The target was an Asp23/Gls24 family envelope stress response protein from Staphylothermus.

Target sequence: MRENITITVVYGSPEEAVIVNAVSVAVSKLLEEGIEANIIQVYMPGTKPSVSVNGVHVEVDELLHLKIEEKAYETLIETITNKVSELVSGVAAMTIVEKT

Starting minibinder sequence: MLVIHITSEASDSEINNVLANALARLIERSGGKVYFEVTITRYRRKGDDRSVVVYTLFIEESDDESLEELLRSLREAVAEADGAEIVIEEV

Co-folded model of the target and the binder:
Amino acid sequence: MRENITITVVYGSPEEAVIVNAVSVAVSKLLEEGIEANIIQVYMPGTKPSVSVNGVHVEVDELLHLKIEEKAYETLIETITNKVSELVSGVAAMTIVEKT
Amino acid sequence: MLVIHITSEASDSEINNVLANALARLIERSGGKVYFEVTITRYRRKGDDRSVVVYTLFIEESDDESLEELLRSLREAVAEADGAEIVIEEV
Repeated sequence: MRENITITVVYGSPEEAVIVNAVSVAVSKLLEEGIEANIIQVYMPGTKPSVSVNGVHVEVDELLHLKIEEKAYETLIETITNKVSELVSGVAAMTIVEKT
Repeated sequence: MLVIHITSEASDSEINNVLANALARLIERSGGKVYFEVTITRYRRKGDDRSVVVYTLFIEESDDESLEELLRSLREAVAEADGAEIVIEEV
């Protein structure tokens, strides 16, 4: 079974671009672990920032409110990376259950 | 309407940094009234340990001067990156 991971980032202001950088770093780290992920970045003025992995929402609002940009950046990367790892592990588990 | 395709080696972070900065300037010069979509695909070629990155940019609603600056920045980055390629289509 193919595990096709797509991370979608939507943002509406230039200051929110830090989310895109965090996603890019997360994808690079995942690739080192053998997990390939695609990125879709959409800039749409006035929209709320959002991140999803294969359509599953990743909570980023609280991270943006921390105002400690360096730590928030590292936390964003880790949150995205962990979410992808969860989905990859969950897909494998669902495949095993399906045989029953 | 402008479509830009960039192909590069996955280890080349300079293209990604230049793109991020150029898009930020595009947003700023447009007063936030631009729309764009960037798709970034990473994959490995058969028989090659190196990964490839493909960037596909779709940009609507931008003035000629801002687009020219974006294109100049991307061409410079691609020229400095080994094995990188850029293709630009106007539709």

All structures and outcomes described here were predicted computationally and have not been verified by measurement.

## Trial 1

Arg42Gly + Arg44Lys in the binder produced looser predicted binding than the starting design, which remained the current lead. Arg42 had rested against target Val27, while Arg44 grazed target Glu36. The variant could not be placed reliably, but glycine probably both removed a contact and loosened the binder's second strand.

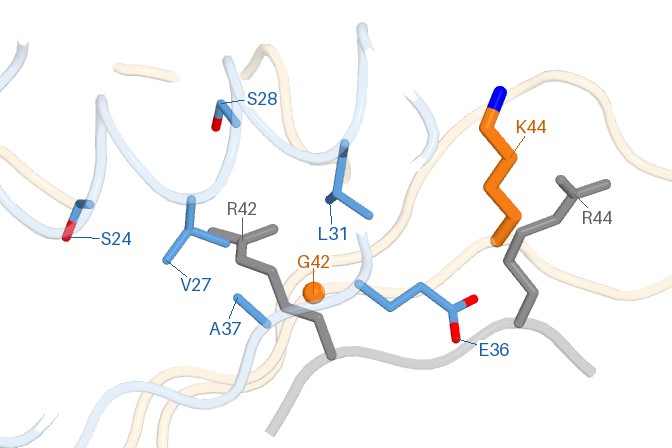
Arg42Gly + Arg44Lys near target Val27, Leu31 and Glu36, with old side chains gray, new ones orange and target residues blue. The close-ups each come from a single predicted structure, whose polar contacts are dashed; the text follows the consensus of the predictions, so the two can differ.

## Trial 2

Glu37Lys + Val91Arg rendered the binder stickier in the model, giving a new lead. Glu37 had touched target Val42; Lys37 also reached target Ile40, perhaps through its longer hydrocarbon stem. Binder Tyr35 lost contact with target Val42. Position 91 made no lasting contact either way, though its contribution was not isolated.

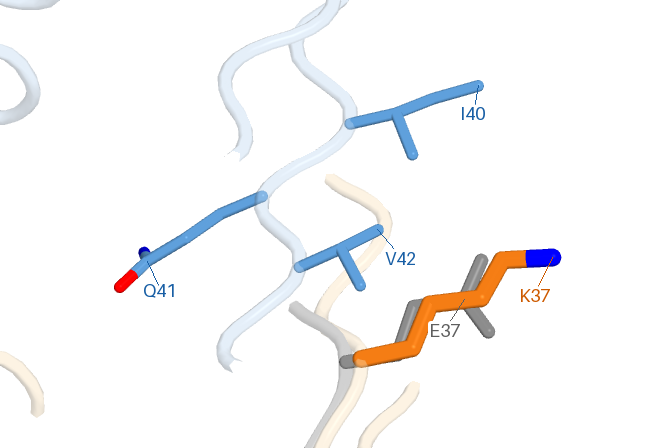
Glu37Lys beside target Ile40, Gln41 and Val42.

## Trial 3

With Thr39Pro + Tyr43Leu, predicted affinity worsened sharply against the current lead, and no dependable complex emerged. Binder Thr39 had only brushed the target, and binder Tyr43 had no stable contact. Both, however, lay in the second strand, whose backbone paired with a target strand. Proline lacks an amide hydrogen and likely distorted that arrangement.

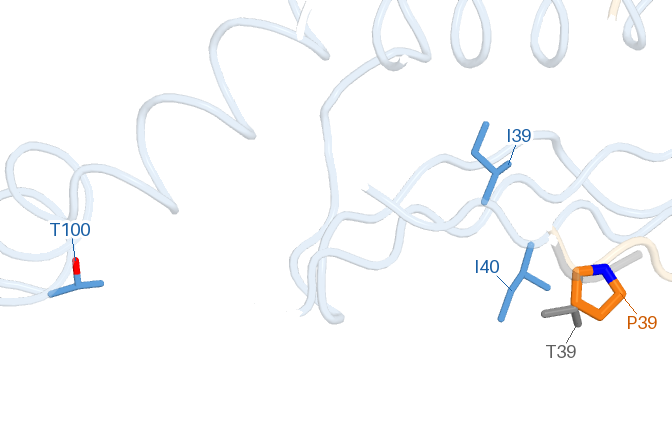
Thr39Pro near target Ile39 and Ile40.

## Trial 4

Ile27Tyr + Ile40Val produced far looser predicted binding than the current lead. Ile27, on the binder's first helix, had nestled against target Tyr11, Pro14 and Tyr43, while Ile40 touched target Ile39 and bonded to its backbone. The variant's placement was uncertain; tyrosine may have been too bulky for the site.

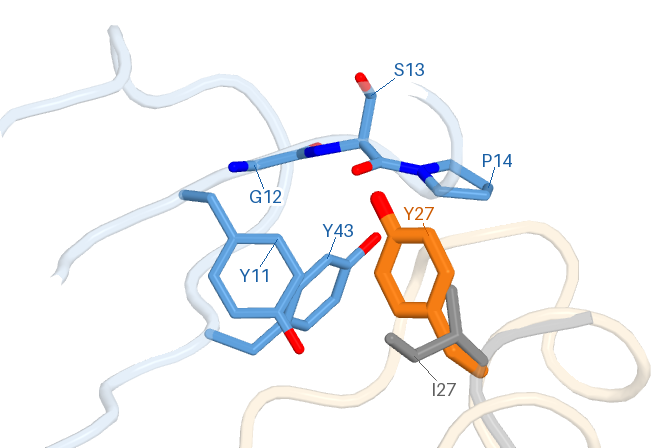
Ile27Tyr, overlaid on the earlier pose, near target Tyr11, Pro14 and Tyr43.

## Trial 5

Ala24Ile + Ser51Tyr made the modelled binder stickier, and both changes were kept. Neither small residue had engaged the target consistently. Now helical Ile24 met target Ala17, while Tyr51, in a loop, lay against target Leu31 and Glu36 and hydrogen-bonded to the latter. Either added contact could have helped.

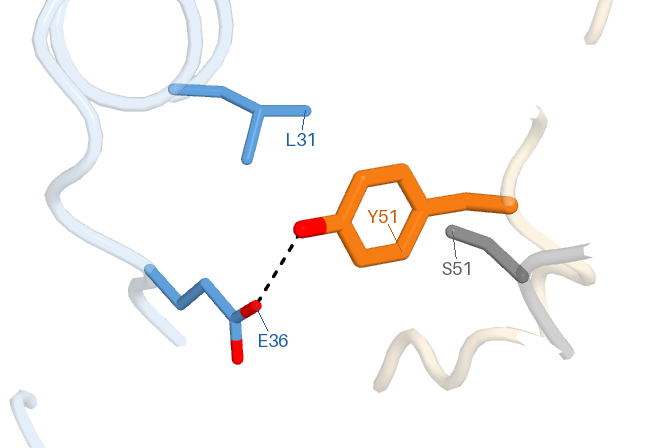
Ser51Tyr beside target Leu31 and Glu36.

## Trial 6

After Ala20Ile + Phe36Tyr, predicted affinity was roughly maintained, so the current lead stayed. Helical Ile20 reached target Val20. Tyr36 preserved phenylalanine's contacts with target Gln41 and Tyr43 and added hydrogen bonds to target Tyr11 and Gln41. These brought no clear benefit, possibly because polar groups must shed water to pair.

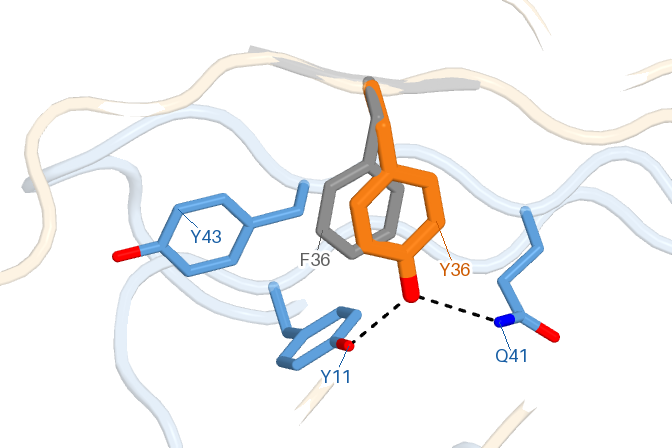
Phe36Tyr among target Tyr11, Gln41 and Tyr43.

## Trial 7

Gly32Ile + Val38Lys gave much looser computed binding than the current lead, with no trustworthy arrangement of the chains. Loop residue Gly32 had skimmed target Tyr43 and Pro45, and Val38 had shared a backbone hydrogen bond with target Gln41. Isoleucine may have strained the loop, or lysine may have crowded the paired strands.

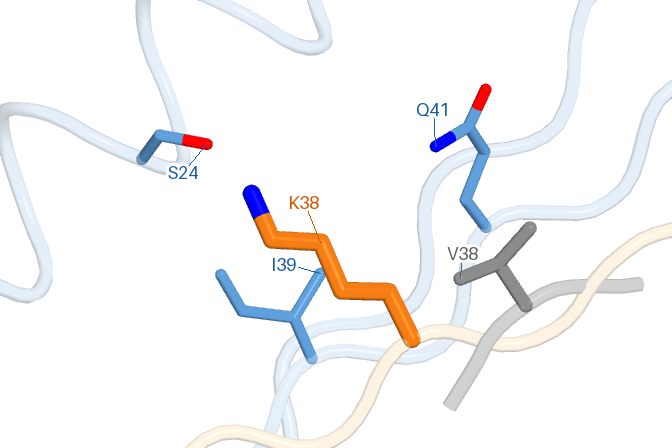
Val38Lys, overlaid on the earlier pose, near target Ser24, Ile39 and Gln41.

## Trial 8

Glu14Ser + Ile40Thr rendered the binder stickier by prediction, and this variant became the current lead. Helical position 14 had no persistent target contact before or after. Thr40 retained the backbone bond to target Ile39 but gave up isoleucine's packing there. Elsewhere, binder Arg42 regained target Val27, while contacts with target Tyr11 and Asn38 disappeared. These shifts did not clearly explain the gain.

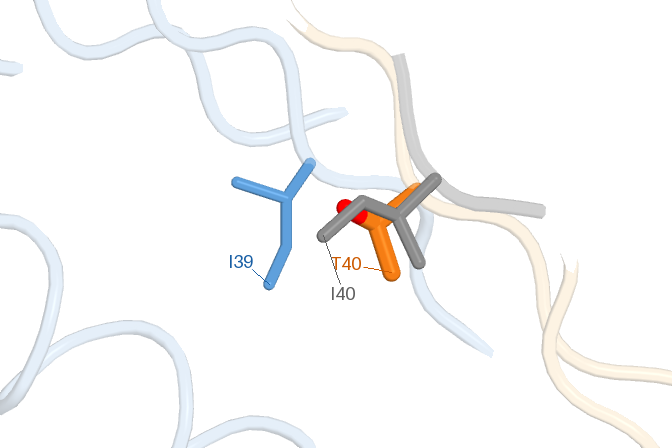
Ile40Thr beside target Ile39.

## Trial 9

With Gly32Lys + Phe36Leu, predicted affinity fell far below the current lead's. Lys32, like glycine, hardly met the target. Leu36 held on to target Tyr43 but lost the ring's contact with target Gln41, and binder Tyr35 parted from target Met44. Reduced packing or the loss of a flexible glycine could have been responsible.

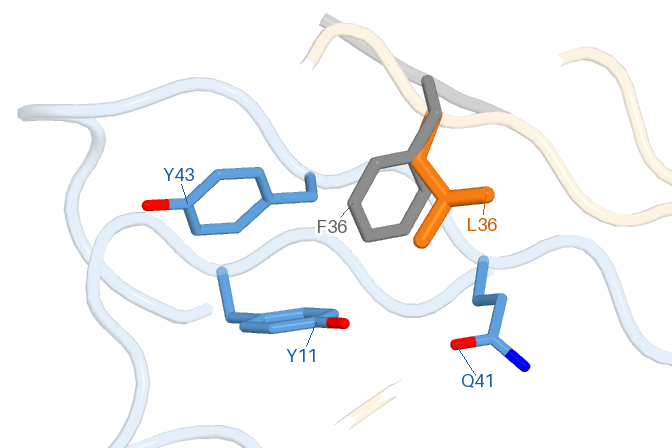
Phe36Leu near target Tyr11, Gln41 and Tyr43.

## Trial 10

Ile27Phe + Thr40Gly produced far looser modelled binding than the current lead and left the binder's position unresolved. Ile27 had contacted target Pro14 and Tyr43, and Thr40 had paired with target Ile39. An aromatic ring at 27 again accompanied a large loss, suggesting crowding, although glycine could equally have destabilized the strand.

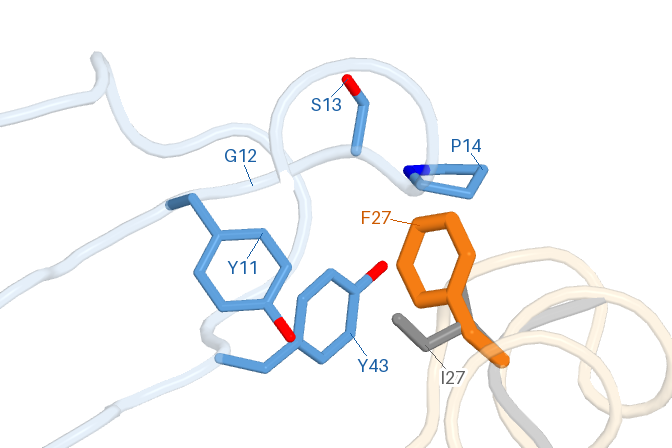
Ile27Phe, overlaid on the earlier pose, near target Tyr11, Pro14 and Tyr43.

## Trial 11

Tyr35Phe + Thr40Ile left the binder less sticky than the current lead in the model. Phe35 preserved the contacts with target Met44 and Pro45, and Ile40 restored packing against target Ile39. The contacts did not explain the decline, but together with trial 8 it hinted that threonine suited position 40 better.

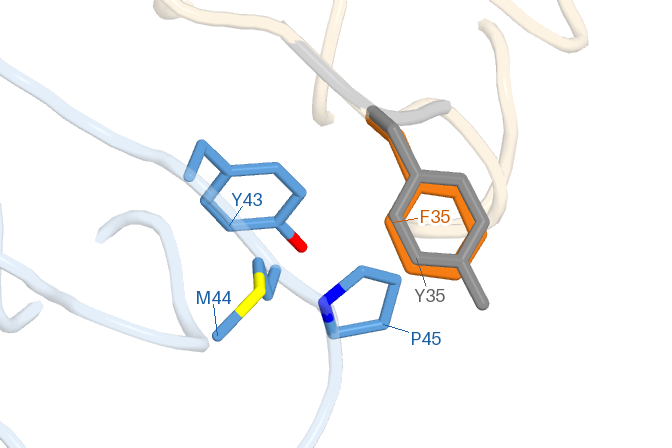
Tyr35Phe beside target Tyr43, Met44 and Pro45.

## Trial 12

Following Tyr35Asn + Thr39Val, expected affinity held about level, and the current lead was retained. Asn35 largely withdrew from target Met44 and Pro45, Val39 stayed as marginal as threonine, and binder Thr41 picked up target Asn38. The ring at 35 seemed dispensable, unless strand-favoring valine offset its loss.

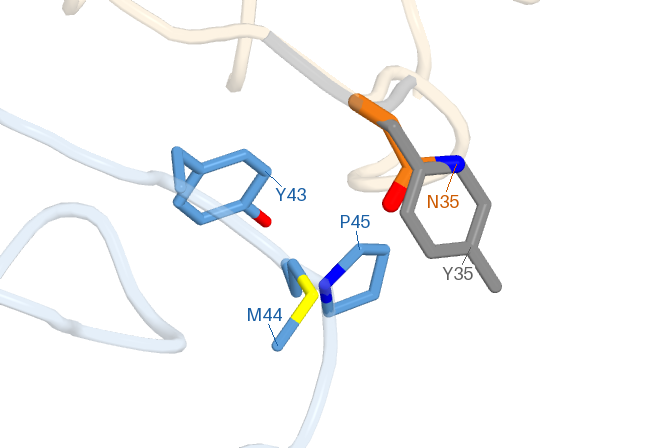
Tyr35Asn near target Tyr43, Met44 and Pro45.

## Trial 13

Val34Pro + Tyr51Ser, compared with the current lead, produced looser predicted binding. Loop residue Pro34 still touched target Tyr43, but Ser51 lost the hydrogen bond to target Glu36 and scarcely reached target Leu31. This supported a role for Tyr51, although proline may also have altered its own loop.

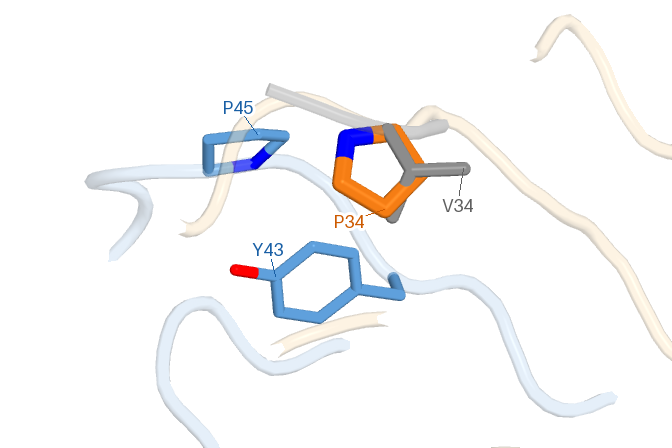
Val34Pro beside target Tyr43 and Pro45.

## Trial 14

Val34Trp + Lys37Thr was predicted to make the binder far less sticky than the current lead. Despite its size, Trp34 only grazed target Tyr43, where valine had sat snugly. Thr37 fell mostly short of target Ile40 and Val42, and binder Phe36 lost target Gln41. Thinner packing along the target strand was the likely cause.

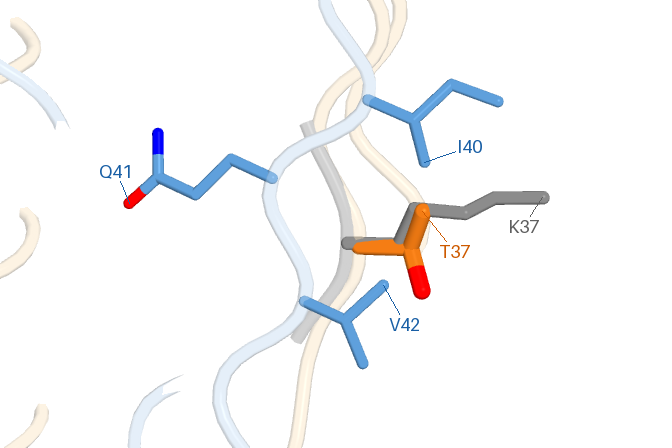
Lys37Thr near target Ile40, Gln41 and Val42.

## Trial 15

With Phe36Ile + Arg42Phe, computed affinity was essentially maintained, and neither change was kept. Ile36 lost target Gln41, while Phe42 covered target Leu31 as well as Val27, so the effects may have cancelled. Alternatively, the ring at 36 mattered little, which would implicate Gly32Lys in trial 9.

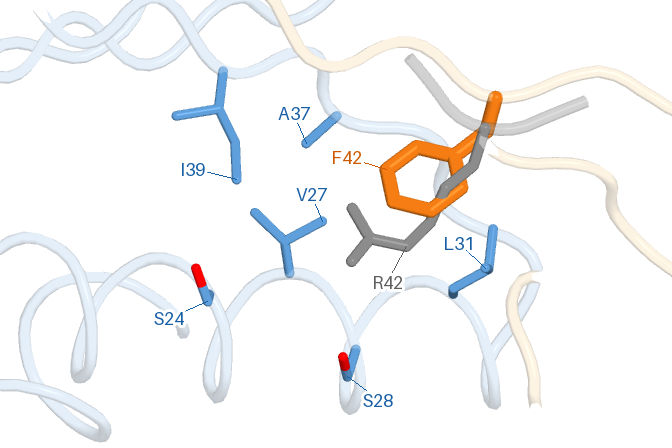
Arg42Phe near target Val27, Leu31 and Ile39.

## Trial 16

Tyr35Ser + Val38His produced much looser predicted binding than the current lead. Ser35 gave up close contact with target Met44 and Pro45. His38 kept the backbone bond to target Gln41 but traded valine's packing for another hydrogen bond. Since losing the ring at 35 had been tolerated earlier, histidine seemed the likelier cause.

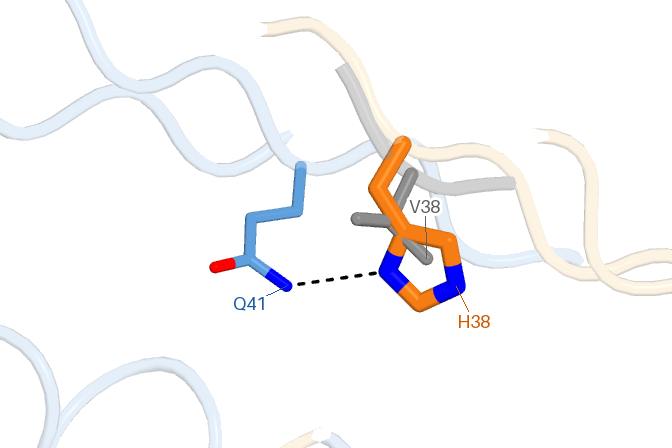
Val38His beside target Gln41.

## Trial 17

Ile27Val + Tyr51Leu rendered the modelled binder far less sticky than the current lead. Val27 still met target Pro14 and Tyr43, whereas Leu51 kept target Leu31 but lost Glu36. Binder Arg42 left target Val27, and a new salt bridge between binder Arg44 and target Glu36 did not rescue the design. Tyrosine's missing hydrogen bond may have mattered, as may the smaller side chain at 27.

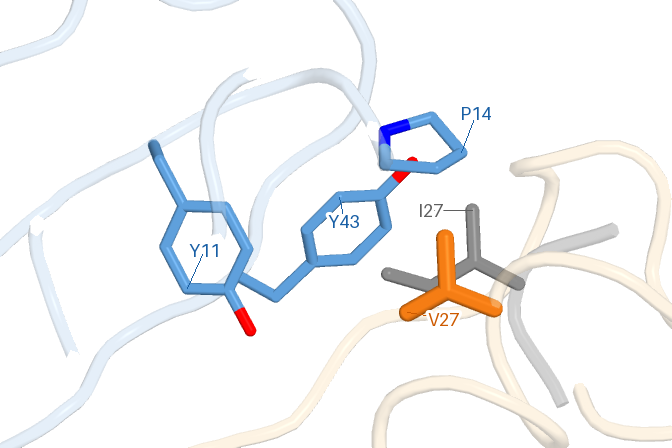
Ile27Val near target Tyr11, Pro14 and Tyr43.

## The final design

The best design came from trial 8 and was predicted to bind far better than the start, with a confidently modelled interface. It carried Glu14Ser + Ala24Ile + Glu37Lys + Ile40Thr + Ser51Tyr + Val91Arg.

Final sequence: MLVIHITSEASDSSINNVLANALIRLIERSGGKVYFKVTTTRYRRKGDDRYVVVYTLFIEESDDESLEELLRSLREAVAEADGAEIVIEER

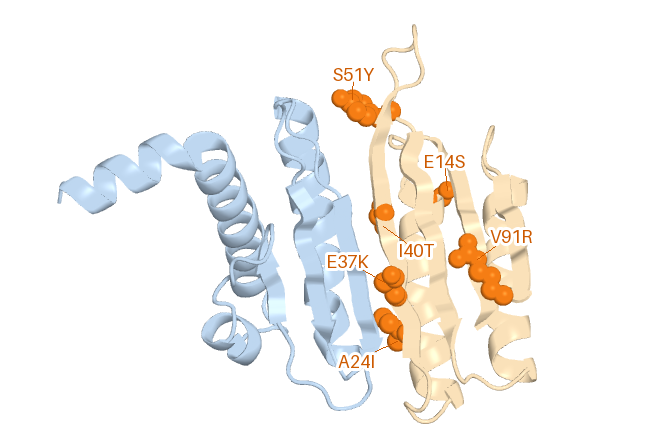
The final complex, with the target pale blue, the binder pale orange and side chains differing from the start as orange spheres.

## What this target wants

The predictions favored an intact binder strand, with positions 36, 38 and 40 bonded to the backbone of target Tyr43, Gln41 and Ile39. Along it, they favored lysine at 37 across target Ile40 and Val42, compact valine at 38 and threonine at 40. Position 36 accommodated phenylalanine, tyrosine or isoleucine, and position 42 took arginine or phenylalanine against target Val27.

Around the strand, the preferred binder had aliphatic side chains at 24, 27 and 34, together covering target Ala17, Pro14 and Tyr43. Tyrosine at 51 supplied both a ring for target Leu31 and a hydrogen bond for target Glu36.

The predictions disfavored proline or glycine within the strand, replacing Gly32, aromatics at 27 or 34, large polar residues at 38, and losing Tyr51. Because changes always came in pairs, each of these single-position preferences remained an inference.